User: The target is a DUF47 family protein from the Asgard group.

Target sequence: MSSEDKSPSYLTDTILHCSILVCDTMVRMADLVTLTLLYHPGMEERTTKIEQLYENVINFIDDITSTIYQPEDRMELSINQYDPIFTHLKNVSKLMVDLIALLSQEHLTMHLQTMEYFYNLNTAILTCINVLNQLVHAELSDIQSFDRTQITALEMGAHELYRLLLKELPGSANEWQHAFTLYLVGEKMSAIVFHCCEAGKKIYAARFASIGLGEDS

Starting binder: MSEKEKKLEKIEEDLYQYLKKQQPTADDEELRRAARPLAERVMPIMESEERLEKGEKGKKGKK

Folding the sequences together gives this model.
Amino acid sequence: MSSEDKSPSYLTDTILHCSILVCDTMVRMADLVTLTLLYHPGMEERTTKIEQLYENVINFIDDITSTIYQPEDRMELSINQYDPIFTHLKNVSKLMVDLIALLSQEHLTMHLQTMEYFYNLNTAILTCINVLNQLVHAELSDIQSFDRTQITALEMGAHELYRLLLKELPGSANEWQHAFTLYLVGEKMSAIVFHCCEAGKKIYAARFASIGLGEDS
Amino acid sequence: MSEKEKKLEKIEEDLYQYLKKQQPTADDEELRRAARPLAERVMPIMESEERLEKGEKGKKGKK
Repeated sequence: MSSEDKSPSYLTDTILHCSILVCDTMVRMADLVTLTLLYHPGMEERTTKIEQLYENVINFIDDITSTIYQPEDRMELSINQYDPIFTHLKNVSKLMVDLIALLSQEHLTMHLQTMEYFYNLNTAILTCINVLNQLVHAELSDIQSFDRTQITALEMGAHELYRLLLKELPGSANEWQHAFTLYLVGEKMSAIVFHCCEAGKKIYAARFASIGLGEDS
Repeated sequence: MSEKEKKLEKIEEDLYQYLKKQQPTADDEELRRAARPLAERVMPIMESEERLEKGEKGKKGKK
């Protein structure tokens, strides 16, 4: 806010605020994906809504990118650290839009056991996005107690679920076009977890580095 | 019967009917057992989205 706040800590706080807005929006988008997977009434309204939320994510990131790229502020370091984070978050958001479009196809059928693989992948997505949200909302003192092995466990668990789903898919649907659509759904779900976990690792590293700046000696 | 329990039962019935359309030869007891936990996941998400939409309509009305 003041000119003395253009320091690295001000820039970090500004980028963190954008990350909060993006992650809050992504939690809501993930909830819409979950509803579309589980509960089909209202799918058309959810498709419109998630596209709106995606636009909000893009606008938040574009606004902060324009602010960071001011030449007189010498913000190169912050862009180099956070640009990959925002790229991952944009990918997550776009994949969720694409995922709802696939899930909204009216002829999608599958066996109950196959539905359980998708439910478990969706739980991994929700967990990953909520972990991201927790990381950006946490006080710095809470970052020290954050169990970062949680991120690796989520990534490994989702990869294993996707691998098992791929083995199940050839026999899981009544028709080839349904099997192909289910493959795309699984692929996008796996990609969402991957990008979330990559973003989480980078957000954690950035926030952990800030503990030294905020600590009282 | 509470309003929340009535809403939960409606979601549960919608889910059961959807699952039955997906798997018309499946055991009805299995589909019923699956429907309740799914409804319990769905209802709080729907309520959260309803609250957020009310906030958006309030902001839209101010604009």

Model: All structures and effects on binding here are computed, not measured, and may be mistaken.

User: What does R41→V do to the binder?

Model: R41, in helix 2, rests against target L38 and hydrogen-bonds to target T123. Predicted affinity is about level, and the starting binder remains the working design. Valine keeps only the contact with target L38, suggesting that the hydrogen bond adds little here.

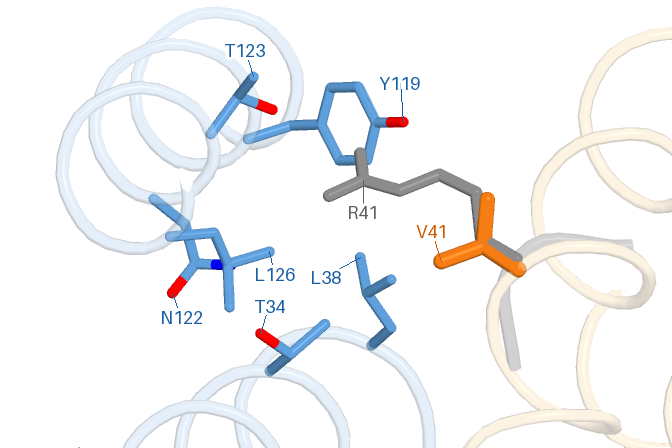
R41→V, with the old side chain gray, the new one orange and target residues, including L38 and T123, blue. Throughout, dashed lines are the polar contacts of just the one model drawn; only those that persist from model to model count as bonds in the text.

User: What about I11→M + E49→D?

Model: I11, in helix 1, touches target Y39, while E49, in helix 2, forms a salt bridge with target R28 and meets target L32. The modelled interface deteriorates sharply, and the pair is dropped. No reliable binding arrangement emerges, so contacts cannot explain the loss.

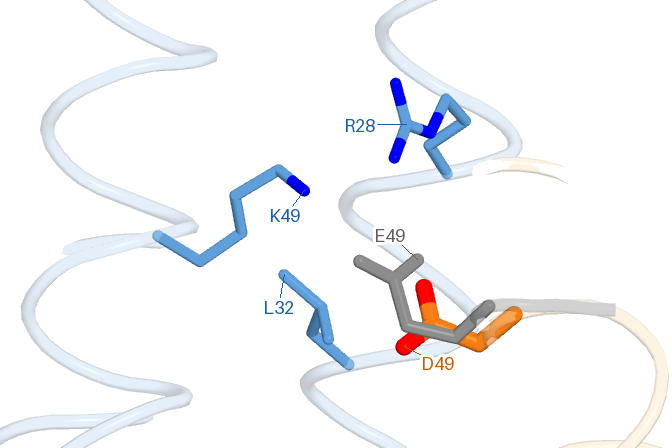
E49→D beside target R28, L32 and K49.

User: And K10→A + L52→I?

Model: K10, in helix 1, grazes target Y39, and L52, in helix 2, lies against target R28. This is a poorer predicted binder and is set aside. Alanine 10 makes no lasting contact, isoleucine still meets target R28, and binder A34 gains target L112. None of that clearly explains the decline.

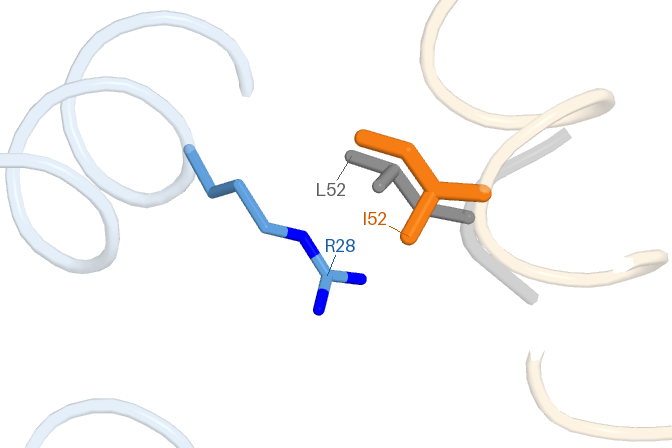
L52→I beside target R28.

User: How does M46→W + E49→W fare?

Model: M46, in helix 2, nestles against target L35 and Y39, and E49 engages target R28 and L32. Predicted affinity falls steeply, so the working design stands. The binder cannot be placed with confidence. The tryptophans may be too bulky, or the lost charge may matter.

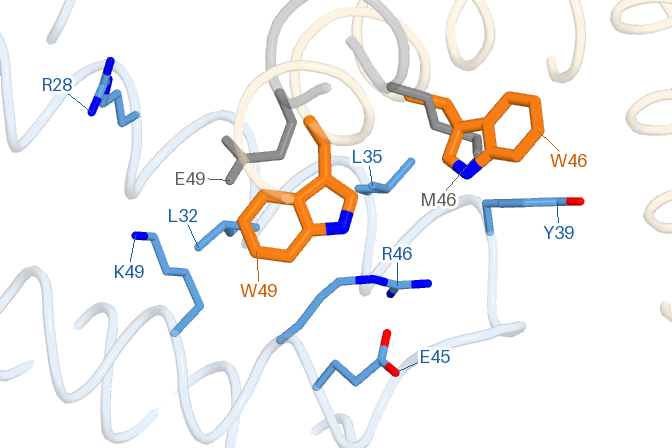
M46→W + E49→W among target R28, L32, L35 and Y39.

User: What happens with D14→E + Y18→F?

Model: In helix 1, D14 hydrogen-bonds to target Y39 and Y18 leans on target H40. The pair is predicted to diminish binding and is not kept. The new side chains preserve those interactions, leaving the cause unclear.

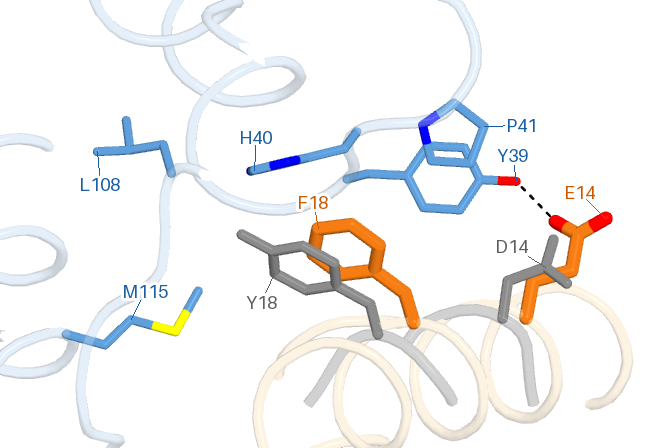
D14→E + Y18→F near target Y39 and H40.

User: And Q22→E + L52→Y?

Model: Q22, in helix 1, hydrogen-bonds to the backbone of target L108 and M110 and touches target T109, while L52 meets target R28. Predicted binding is essentially unchanged, and neither change is adopted. Glutamate, lacking glutamine's hydrogen-bond donor, retains only target T109. Tyrosine stays against target R28, now joined in that packing by binder E49, and binder E53 pairs with target K49. The gains and losses may cancel.

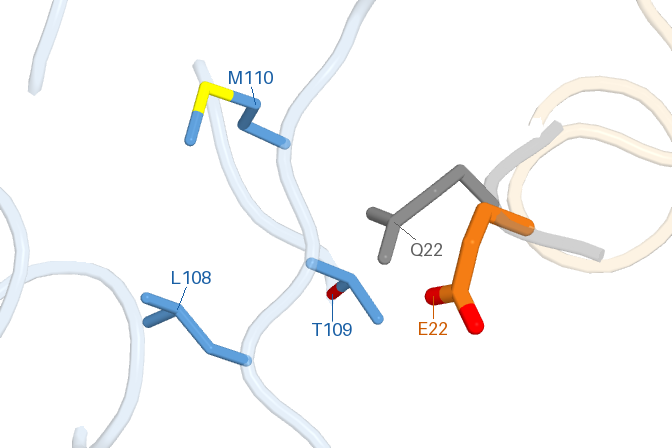
Q22→E beside target L108, T109 and M110.

User: What does the step Q23→D + D27→S do?

Model: Both sit in the binder's loop. Q23 hydrogen-bonds to the backbone of target M110 and touches target H111 and L112, whereas D27 has no regular partner. The modelled interface improves, making this the working design. Aspartate 23 hydrogen-bonds to target H111 and the backbone of target L112, and serine stays unengaged. Binder L19 gains contact with target L112 as binder E30 loses it. A short hydrogen-bond acceptor may suit this spot, though its effect is not isolated.

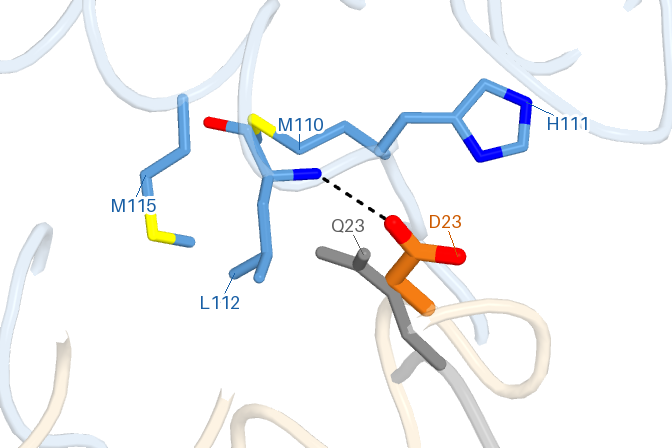
Q23→D beside target M110, H111 and L112.

User: How about Q22→F + E56→Y?

Model: Q22 bonds to the target's loop backbone, and E56, in helix 2, forms salt bridges with target R28 and K49. The variant is expected to be a much weaker binder and is discarded. Phenylalanine lies along target L108, T109 and M110, with a main-chain bond to the last, but tyrosine finds no stable partner. Losing the salt bridges plausibly contributes.

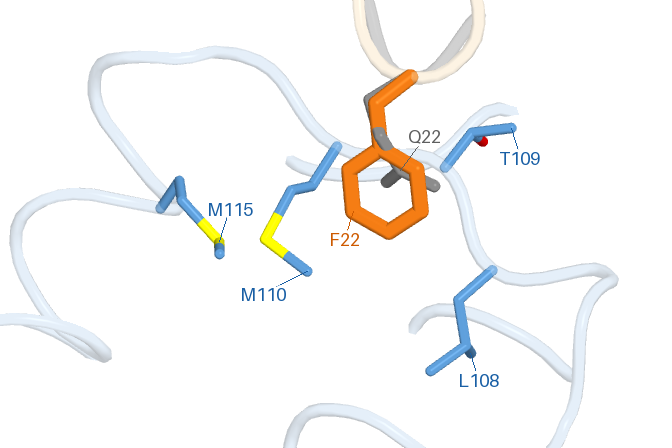
Q22→F near target L108, T109 and M110.

User: And Q22→D + V42→Y?

Model: Q22 holds that same target loop, and V42, in helix 2, sits against target L38 and Y39. Predicted affinity falls, so neither change stays. Aspartate turns to target H107 and M115, with a main-chain bond to target M110, and tyrosine adds target L35. Binder L15 gains target L38, but binder I11, L19 and R41 lose target Y39, L112 and L38, respectively. The larger ring may be disturbing nearby packing.

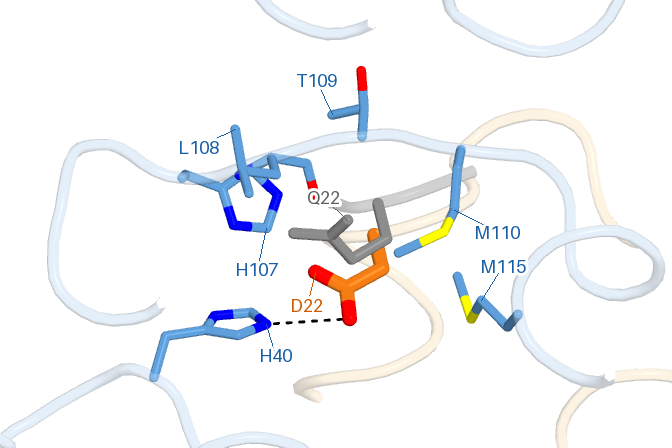
Q22→D near target H107, M110 and M115.

User: What comes of R41→E + E56→I?

Model: R41 now touches target L38 and hydrogen-bonds to target Y119 and T123, while E56 pairs with target R28 and K49. The result is a poorer predicted binder, and the working design stays. Glutamate only brushes target Y119, and isoleucine disengages. Binder E49 picks up a salt bridge to target K49, apparently too little compensation.

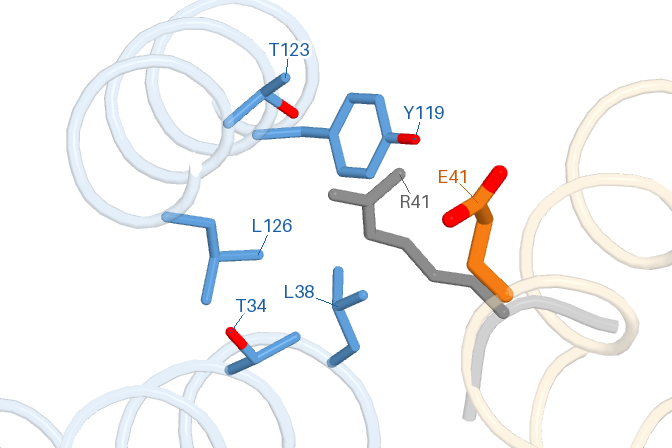
R41→E near target L38, Y119 and T123.

User: What about L19→I + D23→P?

Model: L19, in helix 1, contacts target L112 and M115, and D23 bonds to target H111 and the backbone of target L112. The modelled interface deteriorates greatly, and the pair is rejected. Isoleucine scarcely reaches its partners, and proline merely rests on target H111. Binder Q22 also loses its bond to target L108, and binder L31 leaves target L112. Altered branching and proline's inability to replace aspartate's hydrogen bonds probably loosen this region.

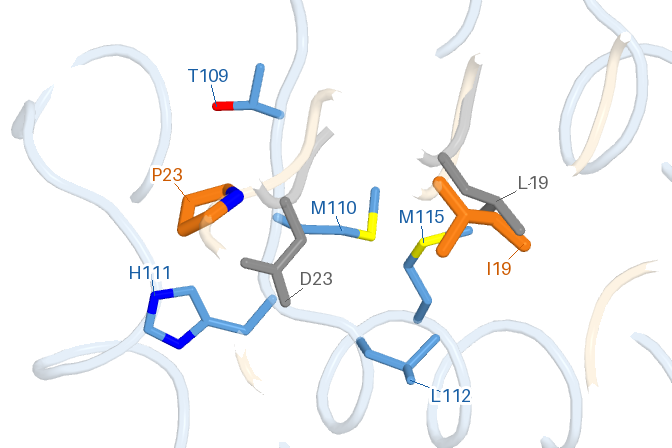
L19→I + D23→P near target H111, L112 and M115.

User: And L15→M + E56→K?

Model: L15, in helix 1, touches target Y39, and E56 bridges target R28 and K49. This step is predicted to diminish binding and is not carried forward. Methionine and binder Y18 gain target L38 as binder R41 loses it, and binder Y18 and Q22 add bonds to the target backbone. Lysine only skims target Q52. Reversing the charge beside a positive patch likely outweighs the gains.

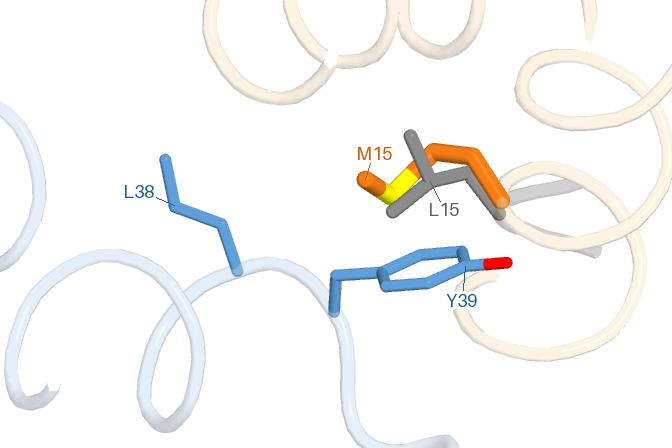
L15→M beside target L38 and Y39.

User: How does Q22→E + S48→K turn out?

Model: Q22 bonds to the backbone of target L108 and M110, while S48, in helix 2, has no consistent contact. Predicted affinity rises, and both changes enter the working design. Glutamate hydrogen-bonds to target T109 instead, and lysine forms a salt bridge with target D31. That new charge pair is a plausible cause, though neither change is tested alone.

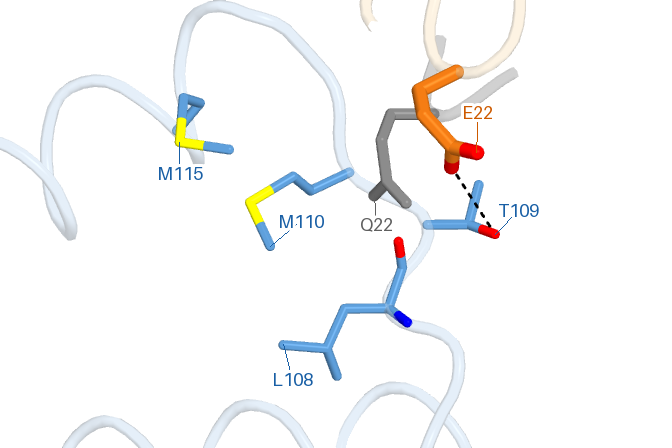
Q22→E near target L108, T109 and M110.

User: What does I45→L do?

Model: I45, in helix 2, fits against target D31, T34 and L35. The leucine variant is expected to be a weaker binder, so isoleucine stays. Leucine meets the same residues, but binder R41 loses target T34 and its bond to the backbone of target Y119, and contacts shift around binder L19 and E22. Isoleucine's shape may seat the helix better.

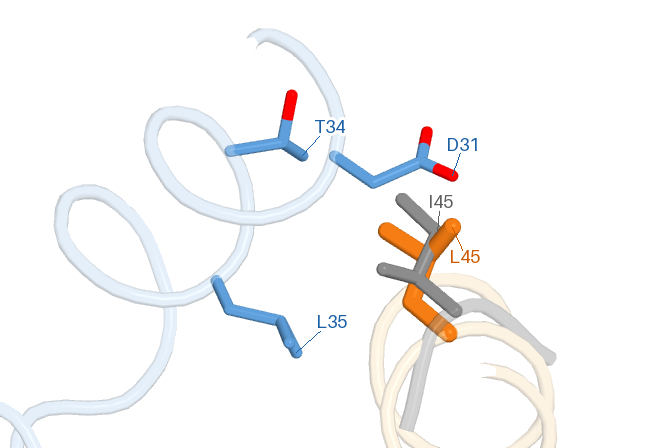
I45→L among target D31, T34 and L35.

User: And R41→L + E49→M?

Model: By now R41 lies against target T34, L38 and L126 and hydrogen-bonds to target Y119, N122 and T123. E49 still engages target R28 and L32. Predicted affinity falls a long way, and the pair is dropped. Leucine touches only target T34 and Y119, and methionine settles against target D31, L32 and L35. Binder V42 loses target L38, and binder E53 loses salt bridges to target R28 and K49. The neutral R41→V points toward the loss of E49, but arginine has since gained contacts, so either could matter.

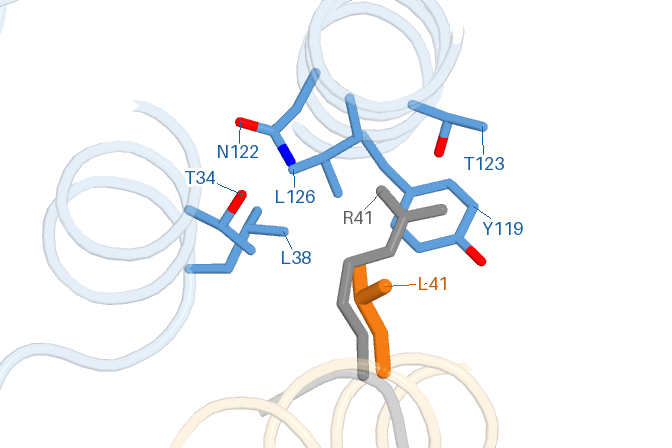
R41→L among target T34, Y119, N122 and T123.

User: What about L38→R on the binder?

Model: This helix 2 leucine touches target L38 and Y119. The change is predicted to boost binding and is kept. Arginine stays against target Y119, forms a salt bridge with target E116 and hydrogen-bonds to the backbone of target M115. Among other shifts, binder L19 and E22 gain target M115, while binder E53 loses its salt bridges. Arginine's long stem probably preserves packing while its charged tip reaches polar partners.

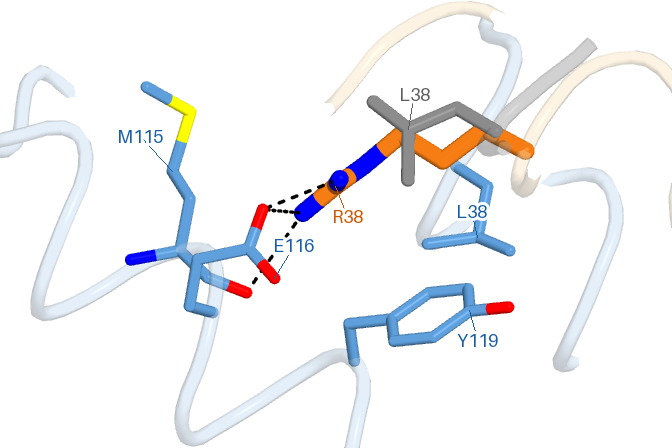
Binder L38→R near target M115, E116 and Y119.

User: Which design comes out best?

Model: The one carrying Q22→E + Q23→D + D27→S + L38→R + S48→K. It is a far better predicted binder than the start, with a confidently modelled interface.

Final binder: MSEKEKKLEKIEEDLYQYLKKEDPTASDEELRRAARPRAERVMPIMEKEERLEKGEKGKKGKK

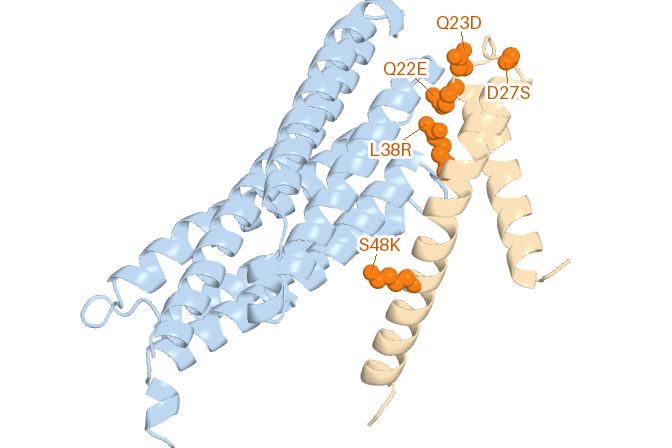
The final complex, with the target pale blue, the binder pale orange and side chains that differ from the start as orange spheres.

User: What does this target want from a binder?

Model: The predictions favor a hydrophobic center, with binder I11, L15, V42, I45 and M46 covering the patch around target L35, L38 and Y39, and binder L19 and L31 meeting target M115 and L112. Around it they favor complementary charges: binder E49 and E56 facing the target's R28 and K49 patch, binder K48 at target D31, and binder R38 at target E116. Hydrogen bonds complete the fit, from binder D14 and Y18 to target Y39 and H40, binder D23 to the backbone of target L112, and binder R41 to target Y119, N122 and T123.

On the binder, they disfavor leucine at 45 and, judging only from paired changes, replacing glutamate at 49 or 56, large aromatics at 42 or 46, and proline at 23. Even conservative swaps that keep the same partners can lower predicted affinity.